Student: The target is ferredoxin: MKIIHSVEKCIGCGLCASICPDFWEMEDNDNKAHLKGQKSETEEEKEIIEESCAKEAAESCPVQAIEIL

The starting nanobody, numbered sequentially along its chain, is: QVQLVESGGGLVQTGDSLRLSCAASGRTDSINFMGWFRQAPGKERELVAAINSIRDMIYYADFAKGRFTISRDNAKNMLYLRMSSLKPEDTAVYYCAAIGIYLEGGRRHARKYWGQGTQVTVSS

All structures and outcomes here are computed predictions, not measurements.

In the first round, does R55G+I99L make a better binder than the starting design?

Tutor: No, it is predicted to be a far poorer one. Originally, binder Arg55 in CDR2 rests on target Met26, and binder Ile99 in CDR3 on the target's helical Leu15. Glycine removes a side chain and leucine moves a branch point, but the variant has no reliable pose to show which matters. The start remains our working design.

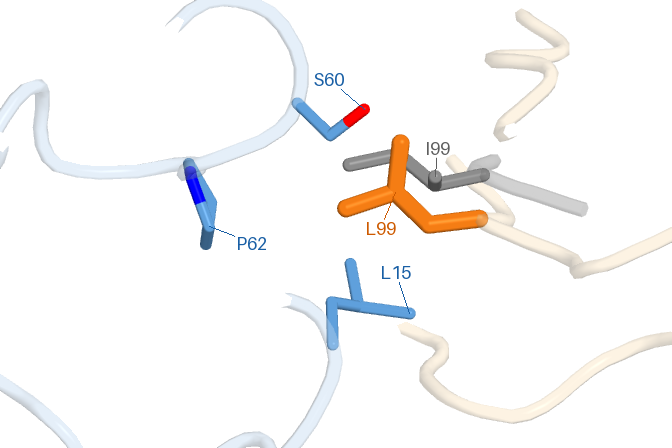
I99L is shown with the old side chain gray, the new one orange, and target Leu15, Ser60 and Pro62 blue. In every panel, a dashed line is a polar contact in that particular model; the discussion ignores those that don't recur across predictions.

Student: Does F33R+R55Y+Y59L weaken or strengthen binding?

Tutor: It greatly weakens predicted binding, leaving no dependable pose. Binder Phe33 in CDR1 normally covers target Leu15 and Pro62, while binder Tyr59 in CDR2 meets target Ile11. Losing both rings and bringing a charge to that nonpolar surface may be costly.

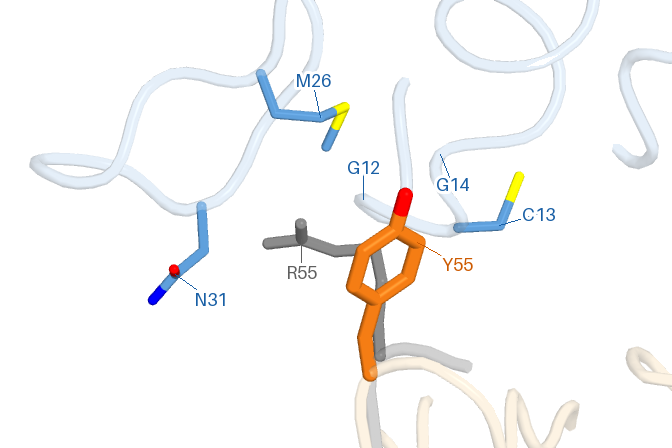
R55Y is overlaid on the earlier pose, near target Cys13, Met26 and Asn31.

Student: If I order Y59T+I101W+H109N, should I expect better or worse binding?

Tutor: Expect much worse. In the working design's CDR3, Ile101 fits against target Leu15 and Ile19, and binder His109 hydrogen-bonds to target Glu56. Tryptophan may crowd the helix while the smaller replacements fall short, though the variant cannot be placed with confidence.

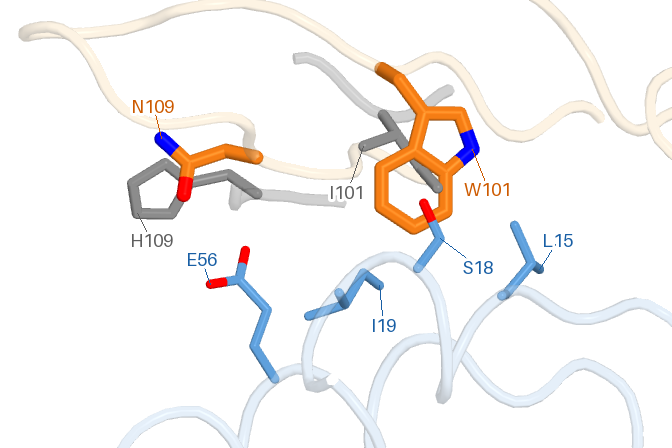
I101W+H109N is overlaid on the earlier pose, beside target Leu15, Ile19 and Glu56.

Student: Tell me if Y59K+R108L compromises binding.

Tutor: Yes, predicted binding suffers. Binder Lys59 still touches target Ile11, but without a broad ring. Binder Leu108 reaches target Ile19, giving up arginine's hydrogen bond to the backbone of target Ser18. The new nonpolar contact apparently does not make up for the losses.

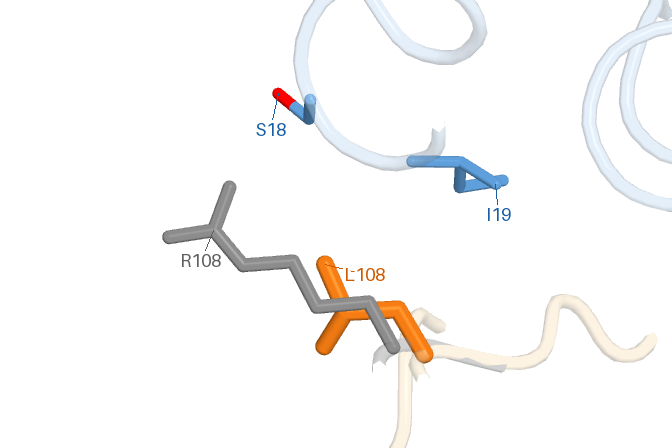
R108L appears beside target Ser18 and Ile19.

Student: Good or bad for binding: F33G+R108W+H109N?

Tutor: Bad, by the prediction. Binder Gly33 cannot cover target Leu15 and Pro62, and binder Asn109 loses hold of target Glu56. The new Trp108 leans on target Ser18 without the former hydrogen bond, and the nanobody shifts.

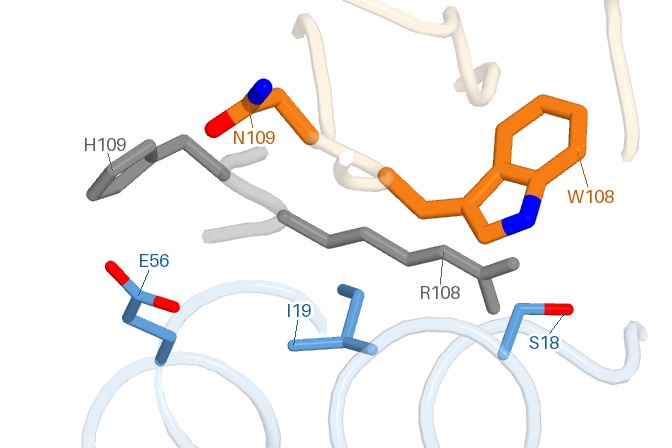
R108W+H109N is drawn with target Ser18, Ile19 and Glu56.

Student: Is R55L+Y59M+H109R an improvement over the working design?

Tutor: No, it is a large predicted step backward. Binder Arg109 forms a salt bridge with target Glu56, while the new Leu55 and Met59 add contacts with target Gly14 and Cys13, respectively. But the pose moves, separating binder Phe33 from target Pro62 and binder Ile101 from target Leu15. The local gains may come at the expense of the overall fit.

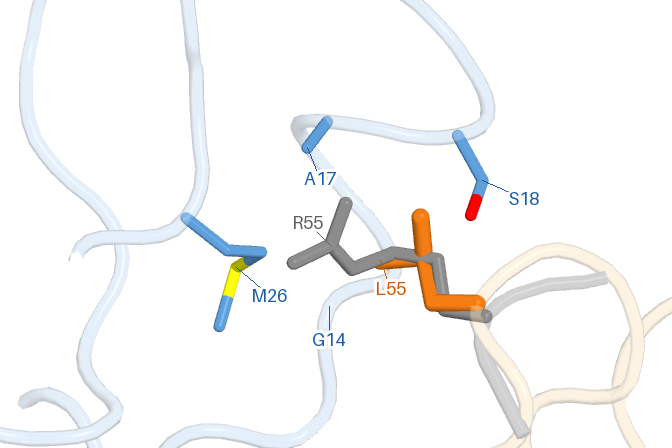
R55L is shown near target Gly14, Ser18 and Met26, with the old binder overlaid on the new pose.

Student: Is the R55W+Y59F version a better binder?

Tutor: No, it is modelled as poorer. Binder Trp55 keeps target Met26 and adds Gly14, and binder Phe59 stays on target Ile11. These contacts do not explain the drop, though the lost charge or hydroxyl could matter.

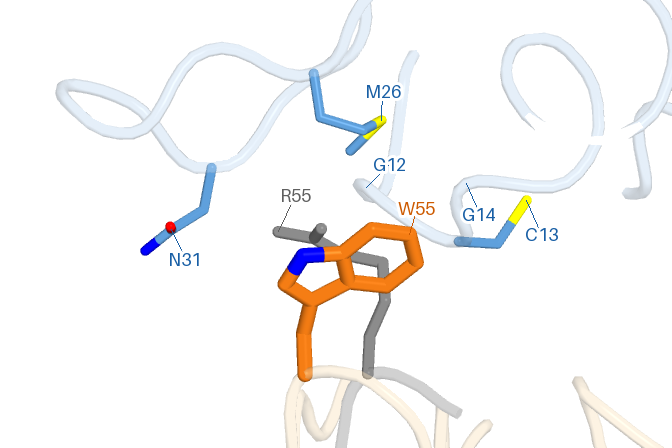
R55W appears with target Gly14, Met26 and Asn31.

Student: Does F33Y+Y59E+A110G weaken or strengthen binding?

Tutor: It weakens it in the prediction. Binder Tyr33 trades target Leu15 and Pro62 for Cys13, and binder Glu59 only grazes target Ile11. Binder Gly110 keeps its backbone hydrogen bond to target Glu56 but loses contact with Ser60. Added polarity at 33 and 59 probably suits their nonpolar partners poorly.

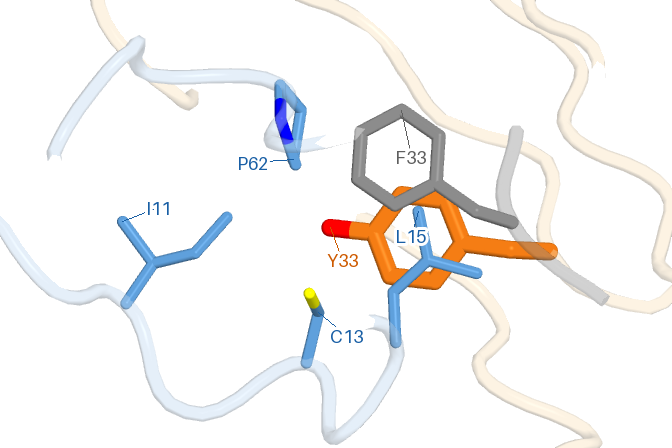
F33Y is shown among target Ile11, Cys13, Leu15 and Pro62.

Student: Would F33P+H109N+K112Q bind better or worse?

Tutor: Far worse, the prediction says, and no trustworthy pose emerges. Besides removing the binder's rings at 33 and 109, it replaces CDR3's Lys112, which hydrogen-bonds to the backbone of target Glu59. Proline might also distort CDR1.

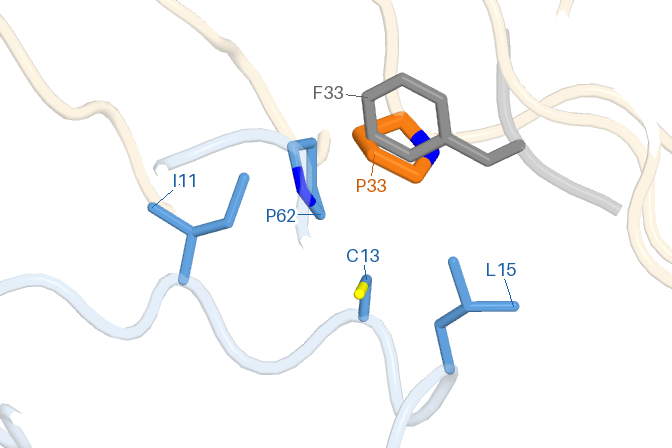
F33P is drawn beside target Ile11, Cys13, Leu15 and Pro62.

Student: Does I101R+R108Y+A110Y compromise binding?

Tutor: Yes, predicted binding falls sharply. Binder position 101 faces target Leu15 and Ile19, unpromising neighbors for a charge, and tyrosine may not fit where binder Ala110 lies against target Glu56 and Ser60. Without a reliable pose, both ideas remain inferences.

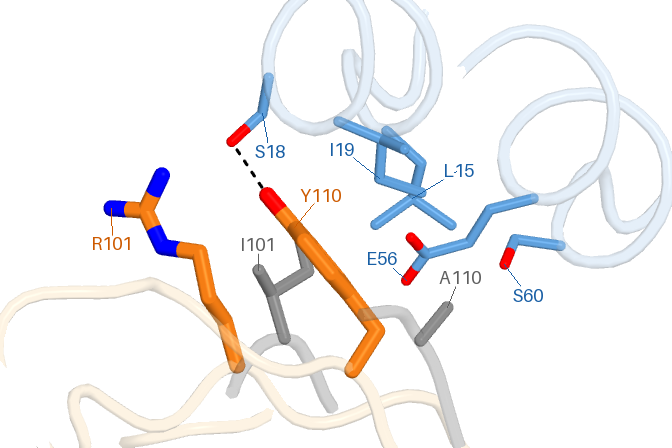
A110Y+I101R appears with target Leu15, Ile19, Glu56 and Ser60.

Student: Is I101L+R108K good or bad for binding?

Tutor: Good, as modelled, and it becomes the working design. Binder Leu101 retains target Leu15 and Ile19, while binder Lys108 rests on target Ser18 instead of hydrogen-bonding to it. The binder's framework Phe37 gains target Pro62, and its Ile54 gains target Gly14 and Leu15. Changing shape while preserving chemistry may let the surfaces settle together.

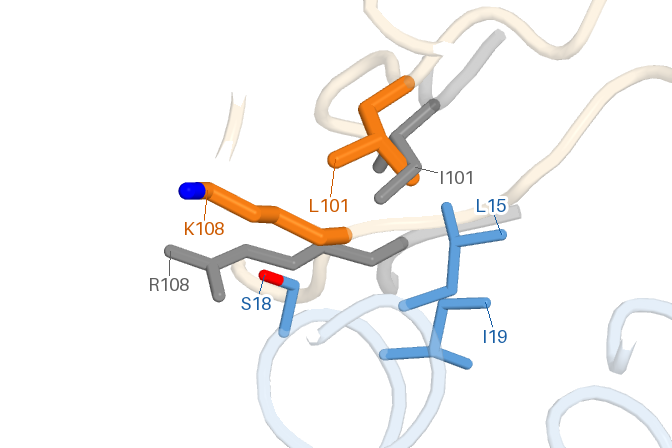
I101L+R108K is shown against target Leu15, Ser18 and Ile19.

Student: Is L101R+K112R an improvement on that?

Tutor: No, it is predicted to be a major setback. Binder Arg101 leaves target Leu15 and Ile19 for Cys13, and binder Arg112 bonds to the target backbone at Ser60 instead of Glu59. The pose shifts, plausibly because the nonpolar patch accommodates a charge badly.

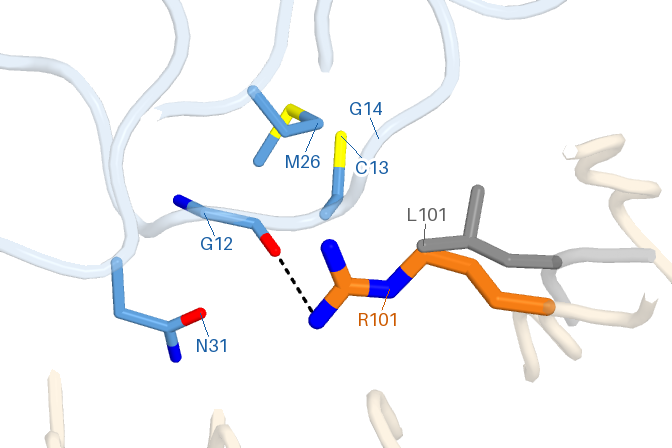
L101R is shown near target Cys13 and Met26, with the old binder overlaid on the new pose.

Student: Does R55S+R107K make a better binder?

Tutor: No, its computed binding is poorer. In the current working design, Arg55 forms a salt bridge with target Asp28 and a hydrogen bond with target Asn31, while binder Arg107 pairs with target Asp22. All of these go, and the nanobody moves. Lysine keeps the charge at 107, so arginine's reach or geometry may matter there.

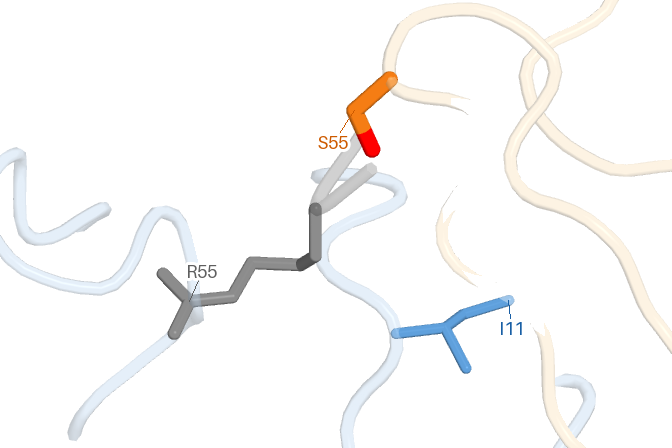
R55S is shown near target Ile11, with the old binder overlaid on the new pose.

Student: Does N52M+M57R+A110G weaken or strengthen binding?

Tutor: It strengthens predicted binding, and all three substitutions carry forward. Binder Met52 gives up a hydrogen bond to the backbone of target Cys13 but lies against both that residue and Ile11. Binder Arg57 bonds to the backbones of target Ile11 and Gly12, which methionine only brushed. CDR2 thus seems to fit this loop better. Binder Gly110 loses target Ile19 but keeps its bond to Glu56.

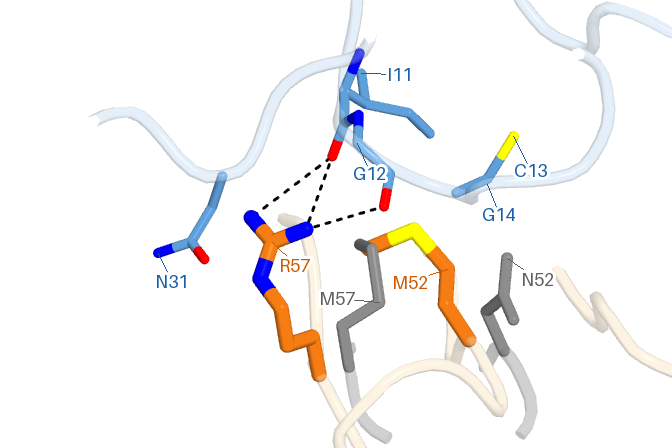
N52M+M57R appears beside target Ile11, Gly12 and Cys13.

Student: If I add I99L+K112W, is binding better or worse?

Tutor: Better, according to the prediction, so this becomes the working design. Binder Leu99 keeps target Leu15 and trades Pro62 for Ser60. Binder Trp112 preserves the bond to target Glu59's backbone, loses one to Cys61, and covers Ser60 and Pro62. Its ring offers both a hydrogen-bond donor and a broad nonpolar face, which may suit this spot. Elsewhere, the binder's Arg107 regains target Asp22, while its Arg55 and Gly110 lose their bonds to target Asp28 and Glu56.

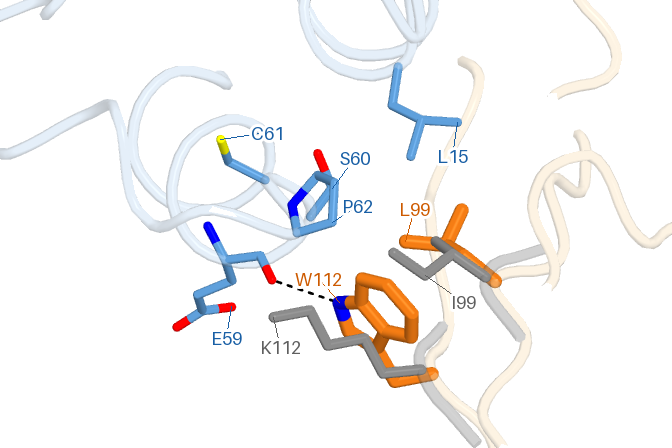
K112W+I99L is drawn with target Leu15, Glu59, Ser60 and Pro62.

Student: Tell me whether L101I+Y102V compromises binding.

Tutor: Yes, severely in the prediction. Binder Ile101 touches target Leu15 as well as Ile19, and binder position 102 has no lasting contact either way. However, the binder's Arg107 and Lys108 lose target Asp22 and Ser18. Two side chains branched close to the backbone might reshape CDR3.

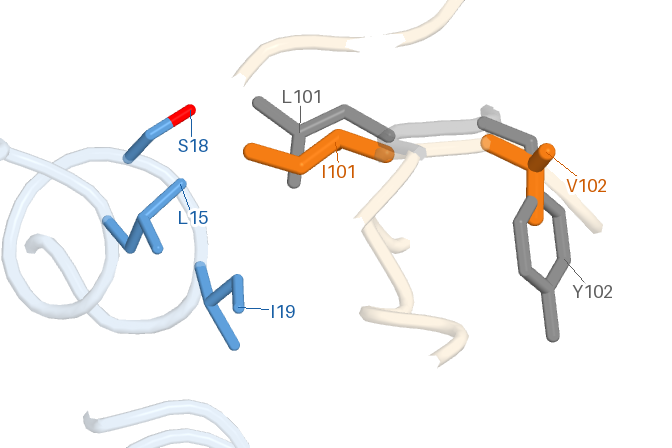
L101I+Y102V is shown with target Leu15, Ser18 and Ile19.

Student: Good or bad for binding: N32D+S53F+Y102V?

Tutor: Neither; predicted binding is about level, so the working design stays. Binder position 32 still only skims target Leu15, and binder positions 53 and 102 make no stable contact. Binder Arg57 loses its bonds to the target backbone, perhaps offset by new packing from binder Ile54 and Arg55. That Y102V is tolerated here casts suspicion on L101I in the previous round, without isolating it.

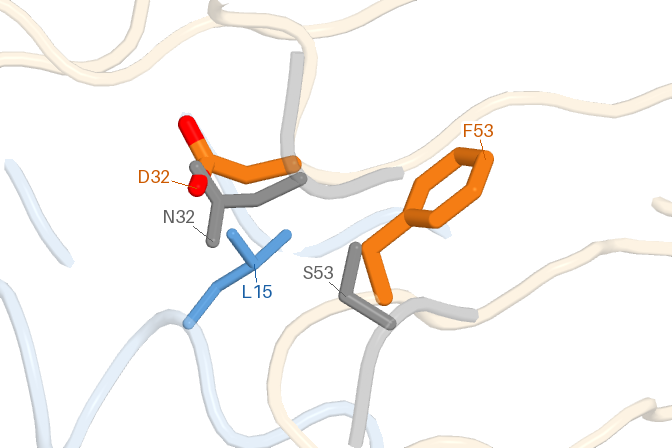
N32D+S53F appears with target Leu15.

Student: Which design is best overall?

Tutor: The one carrying N52M+M57R+I99L+I101L+R108K+A110G+K112W. It has a confidently modelled interface and is predicted to bind far better than the start: QVQLVESGGGLVQTGDSLRLSCAASGRTDSINFMGWFRQAPGKERELVAAIMSIRDRIYYADFAKGRFTISRDNAKNMLYLRMSSLKPEDTAVYYCAALGLYLEGGRKHGRWYWGQGTQVTVSS

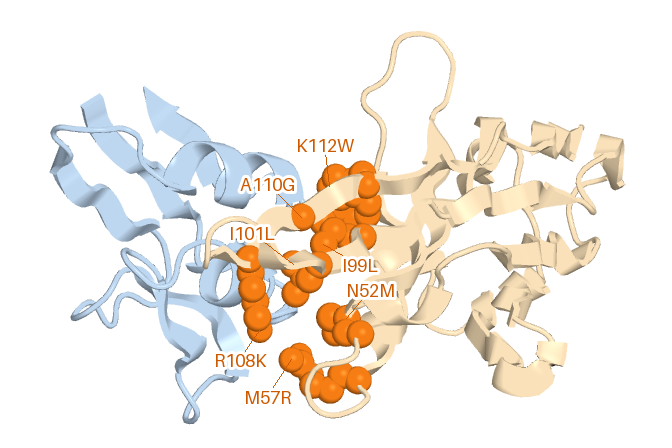
The whole complex shows ferredoxin in pale blue and the nanobody in pale orange, with substituted side chains as orange spheres.

Student: What does this target want from a binder?

Tutor: The predictions favor nonpolar cover for target Ile11, Leu15, Ile19, Pro62 and Val63. The binder supplies it with rings at Phe33, Phe37, Tyr59 and Trp112, and aliphatic side chains at Leu47, Met52, Leu99 and Leu101. They also favor well-placed polar partners: binder Arg57 for the target backbone at Ile11 and Gly12, binder Arg107 for target Asp22, binder Lys108 against target Ser18, and binder His109 for target Glu56.

They disfavor variants that put arginine at binder position 101 or replace its Phe33, Arg55, Tyr59 or His109, although Arg55 has no steady contact in the final model. Because substitutions always come in groups, these preferences are inferences: I99L appears in both a steep predicted loss and a gain. Overall, the predictions favor closer packing that leaves the nanobody's pose undisturbed.